The binder covered a largely hydrophobic surface of an IclR family transcriptional regulator domain-containing protein from Burkholderiales: an exposed strand edge, the adjoining face of the sheet, and the helices on either side. All structures and changes in binding described here came from computation, not from measurement.

Target sequence: MQLDRAQVEEAILETRQHGISRTIGQPIPGINAFCAPVFDSAGNLVLGITCMGPEATFDNDWNGRVASPLRACAVEVSRRLGYLEAT

Starting minibinder, 74 residues: SLLDVILELIRNPGEEPRRYRDPNGNTILIEVLDVKEDNPPPVFDPDDPNMFIIRIFRVTSLEDFLRALLGGQQ

Computed backbone of the complex, before any changes:
């Protein structure tokens, strides 16, 4: 599945606003994922951290057992790189 | 901790995935990749139903990152 430019821009805004993005059973069949961006001191993206797991066992709640720690991890990595926006 | 492993891999990425066993008994396979060069489909061990994969992508563009992850690895 390919995203068009509007879908990508919407996903970028969602990720910046929520600190994470999610996939459920797509684009890789049977796999759930969350992905969280990591920024440097200038606010430039330097890393993307993705956690993936089988759909049947991977908690897909936005504030669940997978998403919350992953989001927090990405925020802390960004802080260690000098990014001060996160609270 | 998982955070400490991730931070170590960011500083000193290896050639092979790192295994981390979390306190709940889950196996976490951690890889550092460059989305421009390689983003293969993840491979899960069918004998380990509690396996997760973490991929740390070195990227310079949020668009490129999201296209690779949300648009599939085709």
């Amino acid at each position: 599945m390919q995203l068009d430019r509007a879908q990508v821009e919407e996903a970028i805004l969602e990720t910046r606003q929520h600190g994470i993005s999610r996939t459920i059973g797509q684009p890789i069949p049977g796999i759930n994922a969350f992905c969280a961006p990591v920024f440097d001191s200038a606010g430039n993206l330097v890393l993307g951290i993705t956690c993936m797991g089988p759909e049947a066992t991977f908690d897909n709640d936005w504030n669940g057992r997978v998403a919350s720690p992953l989001r927090a991890c990405a925020v802390e990595v960004s802080r260690r790189l000098g990014y001060l926006e996160a609270t | 901790s998982l955070l400490d492993v991730i931070l170590e891999l960011i500083r000193n990425p290896g050639e092979e995935p790192r295994r981390y066993r979390d306190p709940n008994g889950n196996t976490i396979l951690i890889e550092v990749l460059d989305v421009k060069e390689d983003n293969p489909p993840p491979v899960f061990d069918p004998d380990d139903p509690n396996m997760f994969i973490i991929r740390i992508f070195r990227v310079t563009s949020l668009e490129d990152f999201l296209r690779a992850l949300l648009g599939g690895q085709q």

The binder's third strand ran along the target's strand edge, with binder Ile53, Arg55, Phe57 and the following loop's Val59 making backbone hydrogen bonds to target Met52, Thr50, Gly48 and Val46, respectively. Its first helix lay against target Glu76, Val77 and Arg80, while its second reached the target's N-terminal helix and the sheet around Cys35. Each variant was made from the baseline, meaning the best design up to that point.

With I53R+I56F present, the binder's hold on the target was predicted to loosen sharply. In the baseline, these third-strand isoleucines rested on target Met52 and Leu47, respectively. The variant could not be placed reliably, so its contacts were unknown. A charge or a bulky ring may have fitted this nonpolar stretch poorly, but neither edit could be singled out.

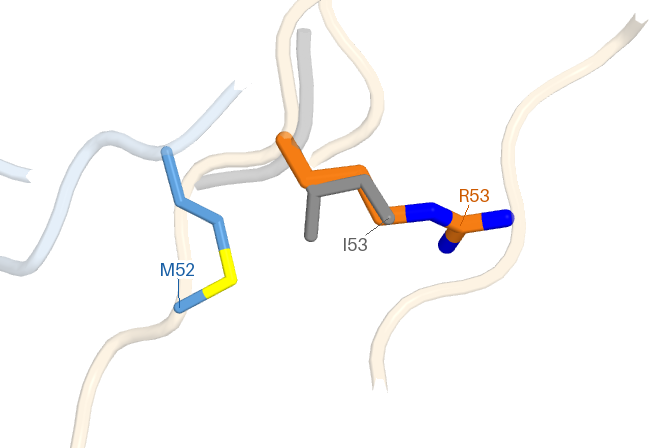
I53R beside target Met52, with the old side chain in gray, the new one in orange and the target in blue. Dashes in these pictures mark polar contacts in a single prediction; the discussion ignores those that don't recur across predictions.

According to the model, I53L alone likely had no effect on binding, and the baseline stayed. Binder Leu53 kept both the backbone hydrogen bond and the packing with target Met52, suggesting that either aliphatic shape served there.

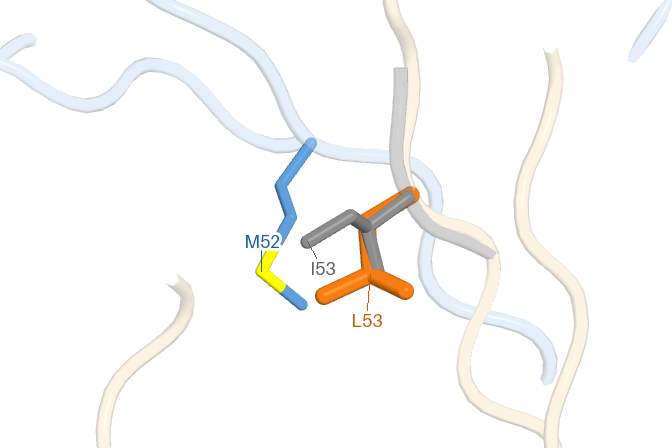
I53L beside target Met52.

For the binder carrying R55I+G72V, predicted association was disfavored relative to the baseline. Binder Ile55 still bonded to the backbone of target Thr50 and touched Met52, though neighboring Ile53 lost its packing on that methionine. In the binder's tail, Gly72 had grazed target Met1 and Pro27, whereas Val72 found no lasting partner. These small differences did not reveal which edit was responsible.

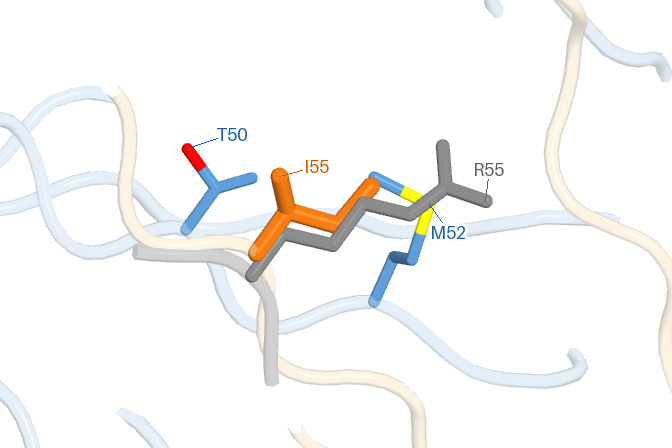
R55I with target Thr50 and Met52.

With I53L+V59T, affinity was expected to stay put, and the edits were not kept. Binder Leu53 again behaved like isoleucine. Thr59 retained the backbone bond to target Val46 and contact with Leu45, but not valine's contact with Leu47. Threonine's similar branched shape may explain the tolerance.

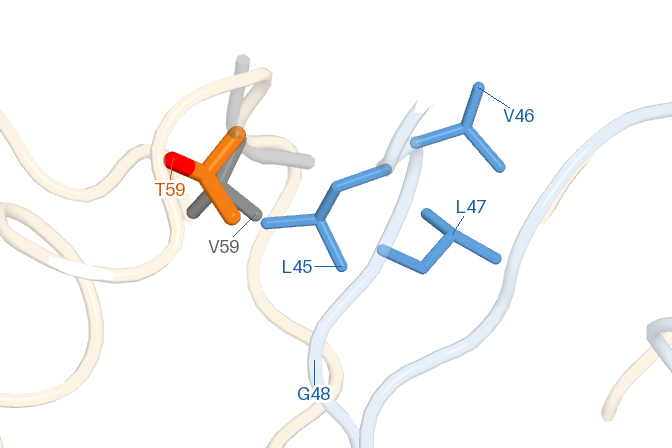
V59T with target Leu45, Val46, Leu47 and Gly48.

Modelled binding under F52Q+L70Q was improved, and this variant became the baseline. On the binder's third strand, Gln52 kept phenylalanine's contact with target Phe58 and added Cys51. On its second helix, Gln70 lay against target Pro27, where leucine had met target Leu3. Other contacts rearranged, with binder Phe65 gaining target Ala36 and binder Leu62 losing target Arg16 and Leu45. Glutamine can pack while leaving its polar tip in water, which may have suited either site.

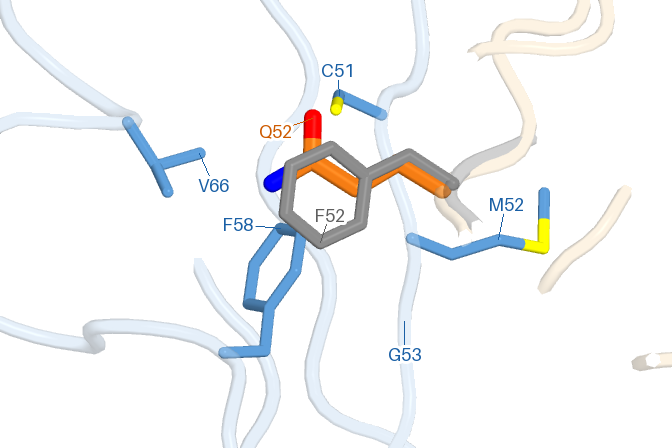
F52Q with target Cys51, Met52, Gly53, Phe58 and Val66.

Once R55K+I56H was present, the computed hold on the target loosened greatly. Binder Arg55 had engaged target Thr50 and Met52, and binder Ile56 had sat against target Leu47 and Ile49, but no trustworthy arrangement emerged for the variant. A polar ring among those aliphatic side chains was a plausible cause, although the lysine could also have contributed.

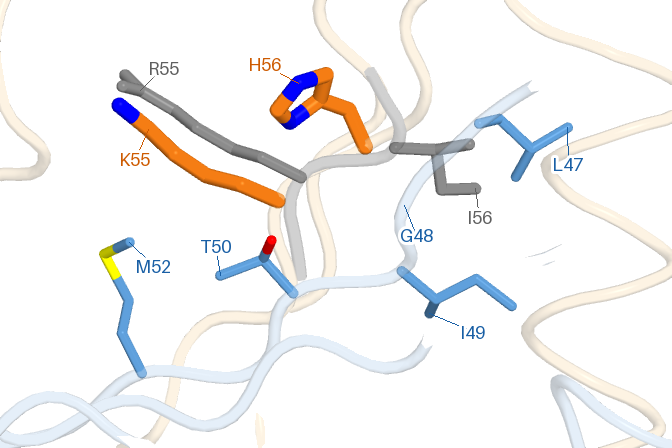
R55K+I56H with target Leu47, Gly48, Ile49, Thr50 and Met52.

By the model's account, F65M likely diminished binding. From the binder's second helix, Phe65 had contacted target Cys35, Ala36, Pro37, Leu45 and Gly48. Met65 no longer reached Ala36 or Leu45, suggesting that a flexible chain filled this hydrophobic patch less well than a broad ring.

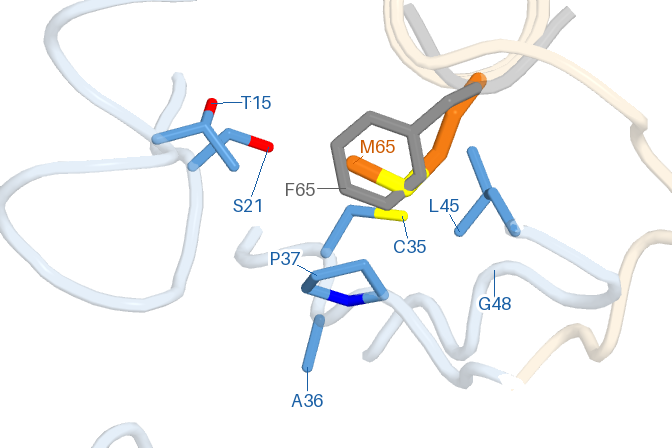
F65M with target Thr15, Ser21, Cys35, Ala36, Pro37, Leu45 and Gly48.

For the binder carrying R55I+V59N, modelled association was strongly disfavored against the baseline. Binder Ile55 retained arginine's contacts with target Thr50 and Met52. Asn59 kept its backbone bond but lost valine's packing on target Leu45, Val46 and Leu47, and the binder shifted on the target. Since R55I had appeared in a milder setback, the polar asparagine was a reasonable suspect, though it was not tested alone.

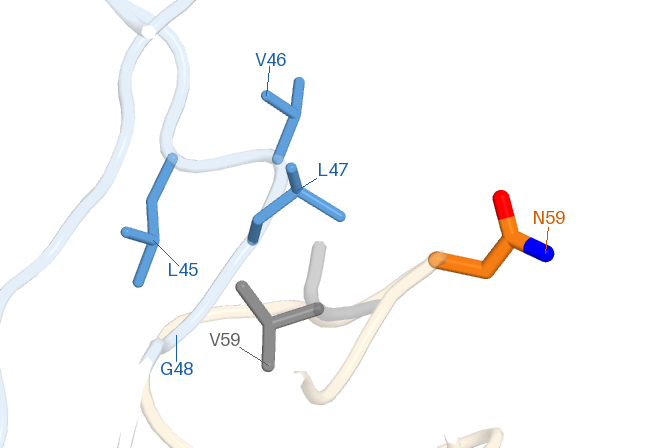
V59N with target Leu45, Val46, Leu47 and Gly48.

With R58P, affinity was predicted to increase, and the edit joined the baseline. At the end of the binder's third strand, Arg58 had only brushed target Val46 and Leu47, whereas Pro58 settled against Leu47. Elsewhere, binder Leu3 gained target Cys73 and binder Gln73 gained target Ile28, while some other packing lapsed. Proline may have helped by offering a compact nonpolar surface and restricting the backbone.

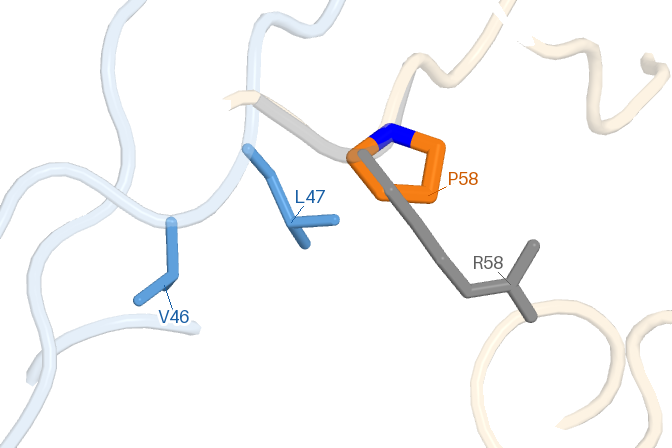
R58P beside target Val46 and Leu47.

Computed binding under Q70L was severely impaired. Restoring the original leucine moved this binder side chain from target Pro27 back to target Leu3, and binder Ile53 and Pro58 lost their packing along the strand edge. This reversal isolated Gln70 as valuable in the baseline. Leucine may have drawn the second helix into a position less compatible with the strand pairing.

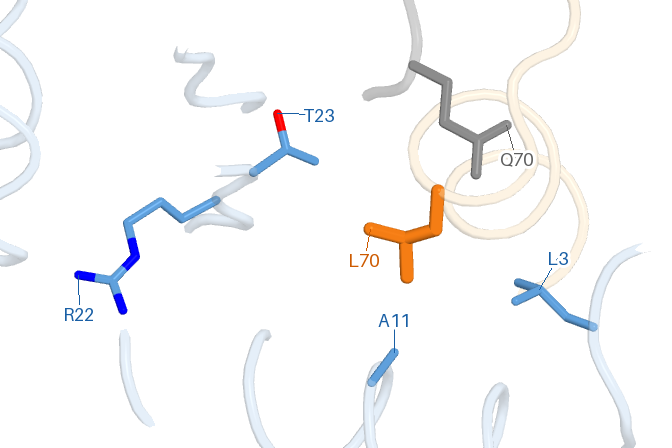
Q70L, with the old binder laid onto the new pose, near target Leu3, Ala11, Arg22 and Thr23.

With R55Q+Q74M in place, the binder's hold was expected to loosen. Binder Gln55 kept the backbone bond to target Thr50, but neither it nor Ile53 packed against target Met52. At the binder's C terminus, Met74 formed a backbone bond with target Met1, which glutamine had only skimmed. Losing the cover of arginine's long side chain may have outweighed that gain, but the edits were not separated.

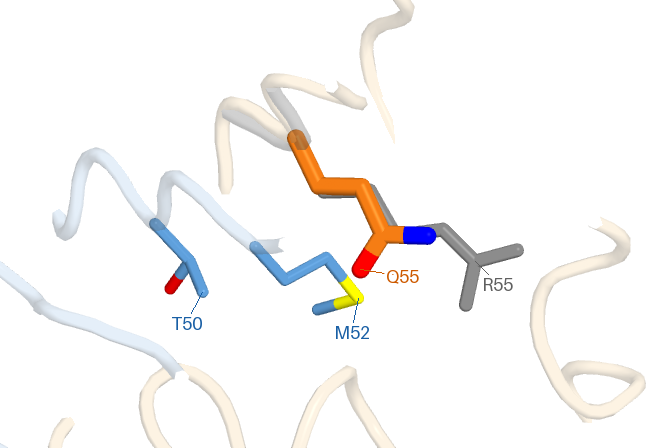
R55Q with target Thr50 and Met52.

From what the model said, L69F likely left binding unchanged, and it was not carried forward. Leu69, on the binder's second helix, had touched target Ser21, Arg22, Thr23 and Cys35, and Phe69 added Ala33, Phe34 and Thr50. However, binder Ile53 and Pro58 lost their packing, so the wider local contact may have been offset along the strand.

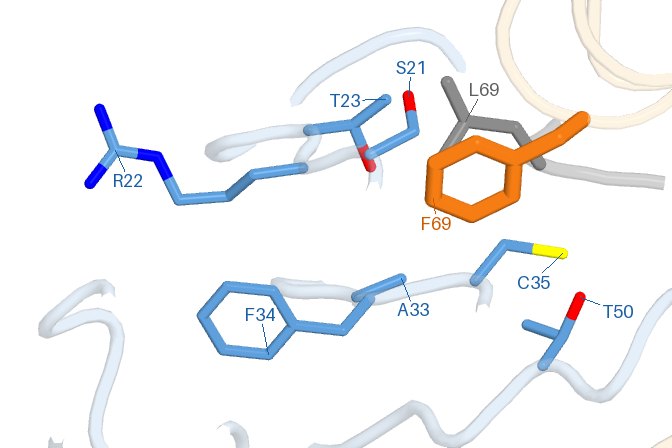
L69F with target Ser21, Arg22, Thr23, Ala33, Phe34, Cys35 and Thr50.

For the binder carrying L66Y+Q73I, predicted association was favored over the baseline, and both edits were kept. On the second helix, Tyr66 preserved leucine's contacts with target Leu3, Val8 and Ala11 and extended to Gln7. In the tail, Ile73 added target Pro27 to the existing contact with Ile28, and binder Gln74 gained a hydrogen bond to the backbone of target Met1. Both new side chains offered more nonpolar surface, and either could have supplied the benefit.

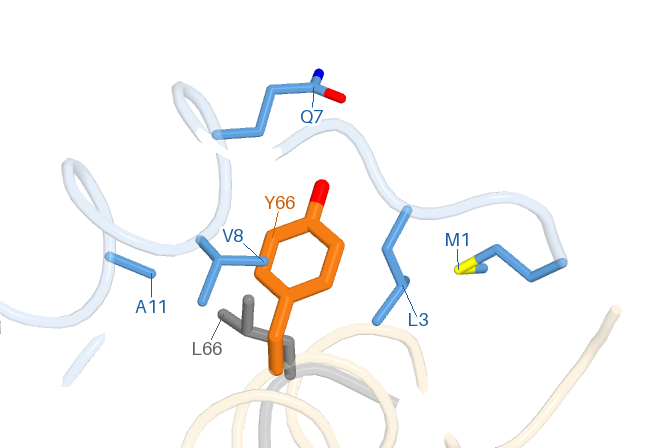
L66Y with target Met1, Leu3, Gln7, Val8 and Ala11.

In the case of I53F+F65H, affinity was expected to decrease. Binder Phe53 kept the backbone bond to target Met52 but lost isoleucine's packing there. His65 stayed on target Cys35, Pro37 and Leu45 while losing Ala36 and Gly48. Its smaller, more polar ring may have suited the patch poorly, although both edits cost contacts.

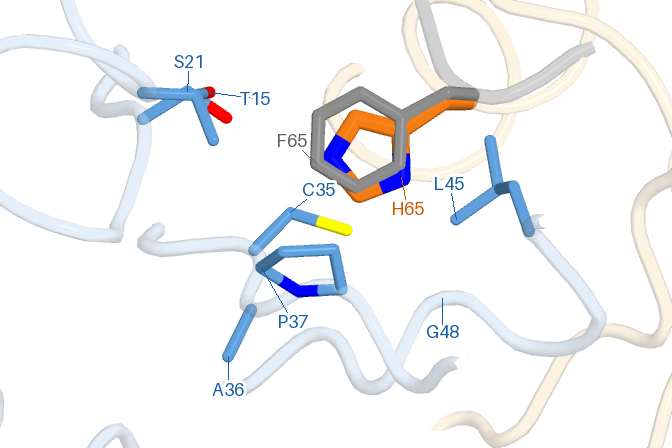
F65H with target Thr15, Ser21, Cys35, Ala36, Pro37, Leu45 and Gly48.

Predicted binding under P42L+Q52D was greatly impaired. In a binder loop, Pro42 had bridged target Ile28 and Met52, while Leu42 reached only Met52. Binder Asp52 retained glutamine's contacts with target Cys51 and Phe58 but put a negative charge beside these nonpolar residues. That charge, the loss of proline's rigidity, or both may have been costly.

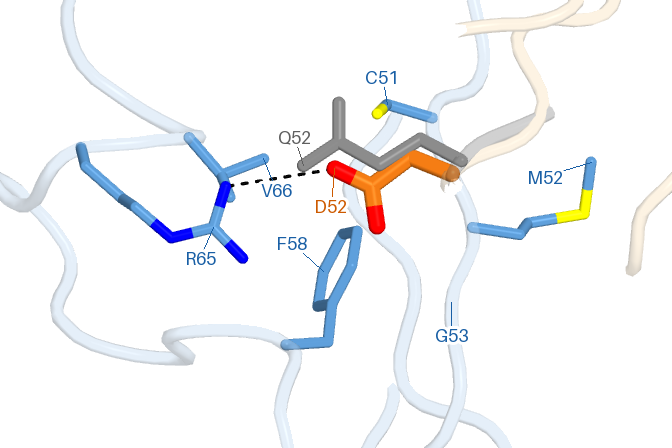
Q52D with target Cys51, Met52, Gly53, Phe58, Arg65 and Val66.

When F44A was present, the modelled hold on the target loosened. Phe44, in the same binder loop, had covered target Ile31, Met52, Gly53 and Pro54. Alanine made no persistent contact, presumably because a methyl group was too short to reach this patch.

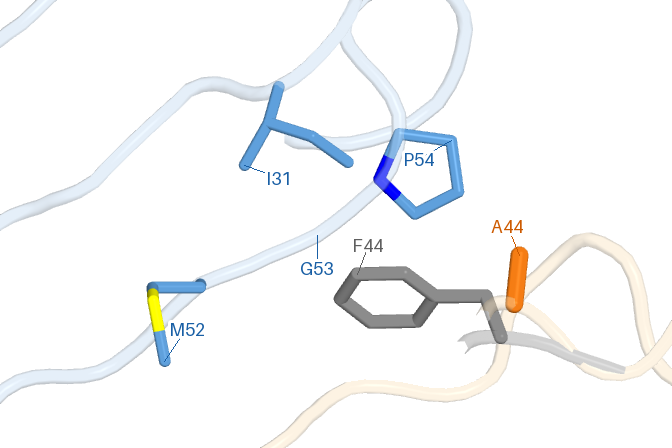
F44A with target Ile31, Met52, Gly53 and Pro54.

The model indicated that L3M+I73S likely diminished binding. On the binder's first helix, Met3 kept leucine's contact with target Glu76 and added Cys73. In the binder's tail, Ser73 lost isoleucine's packing on target Pro27 and Ile28. The contacts pointed toward the small, polar serine, without ruling out the methionine.

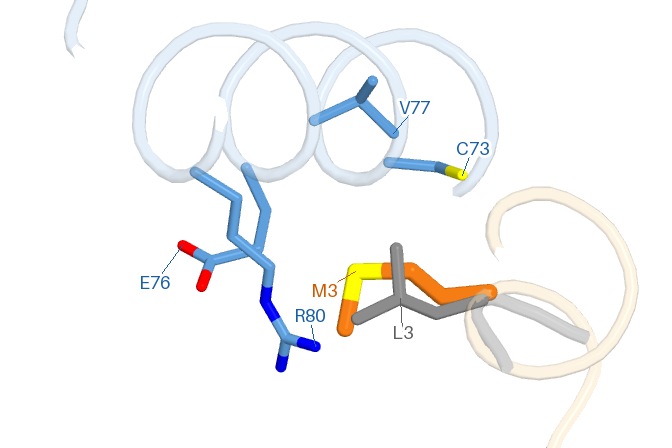
L3M with target Cys73, Glu76, Val77 and Arg80.

For the binder carrying F65L, computed association was strongly disfavored relative to the baseline. Binder Leu65 touched target Cys35 and Pro37 but lost Ala36, Leu45 and Gly48, and binder Pro58 and Val59 also lost packing. As with methionine, hydrophobic character alone seemed unable to replace the reach and shape of the phenyl ring.

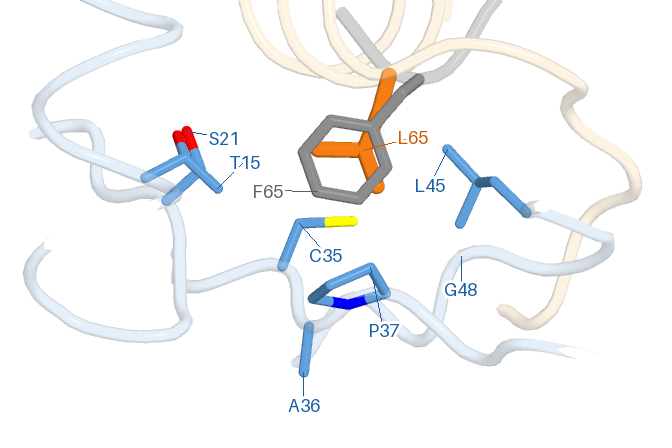
F65L with target Thr15, Ser21, Cys35, Ala36, Pro37, Leu45 and Gly48.

The best design overall carried F52Q+R58P+L66Y+L70Q+Q73I. It was predicted to bind far better than the starting design, and its interface was modelled with confidence.

Final sequence: SLLDVILELIRNPGEEPRRYRDPNGNTILIEVLDVKEDNPPPVFDPDDPNMQIIRIFPVTSLEDFYRALQGGIQ

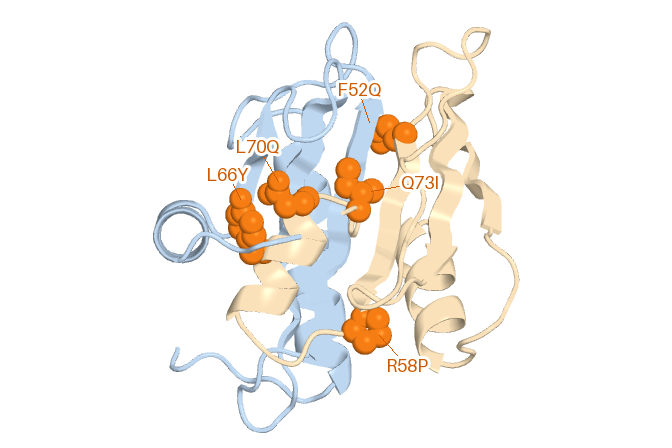
The whole final complex, with the target in pale blue, the binder in pale orange and the side chains that differ from the start as orange spheres.

Overall, the predictions favored a binder that paired its backbone with the target's edge from Val46 to Met52 and covered the nonpolar patches alongside. Single edits gave the clearest support to phenylalanine at binder position 65 over target Cys35 and Pro37, phenylalanine at 44 over target Ile31 and Met52, proline at 58 against target Leu47, and glutamine at 70 beside target Pro27. They argued against leucine or methionine at binder position 65, alanine at 44 and leucine at 70.

Binder Tyr66 and Ile73 were favored as a pair, covering the target's N-terminal helix and its Pro27–Ile28 loop. Other paired edits suggested, less firmly, keeping the binder's Pro42, a neutral residue at 52, the long Arg55, an aliphatic Ile56 rather than a ring, and a small branched residue at 59, where threonine was tolerated. Binder position 53 accepted isoleucine or leucine, and 69 accepted leucine or phenylalanine. Variants with new charges at 52 or 53, or with small polar residues such as Asn59 or Ser73, were disfavored, and extra hydrophobic bulk did not by itself ensure better predicted binding.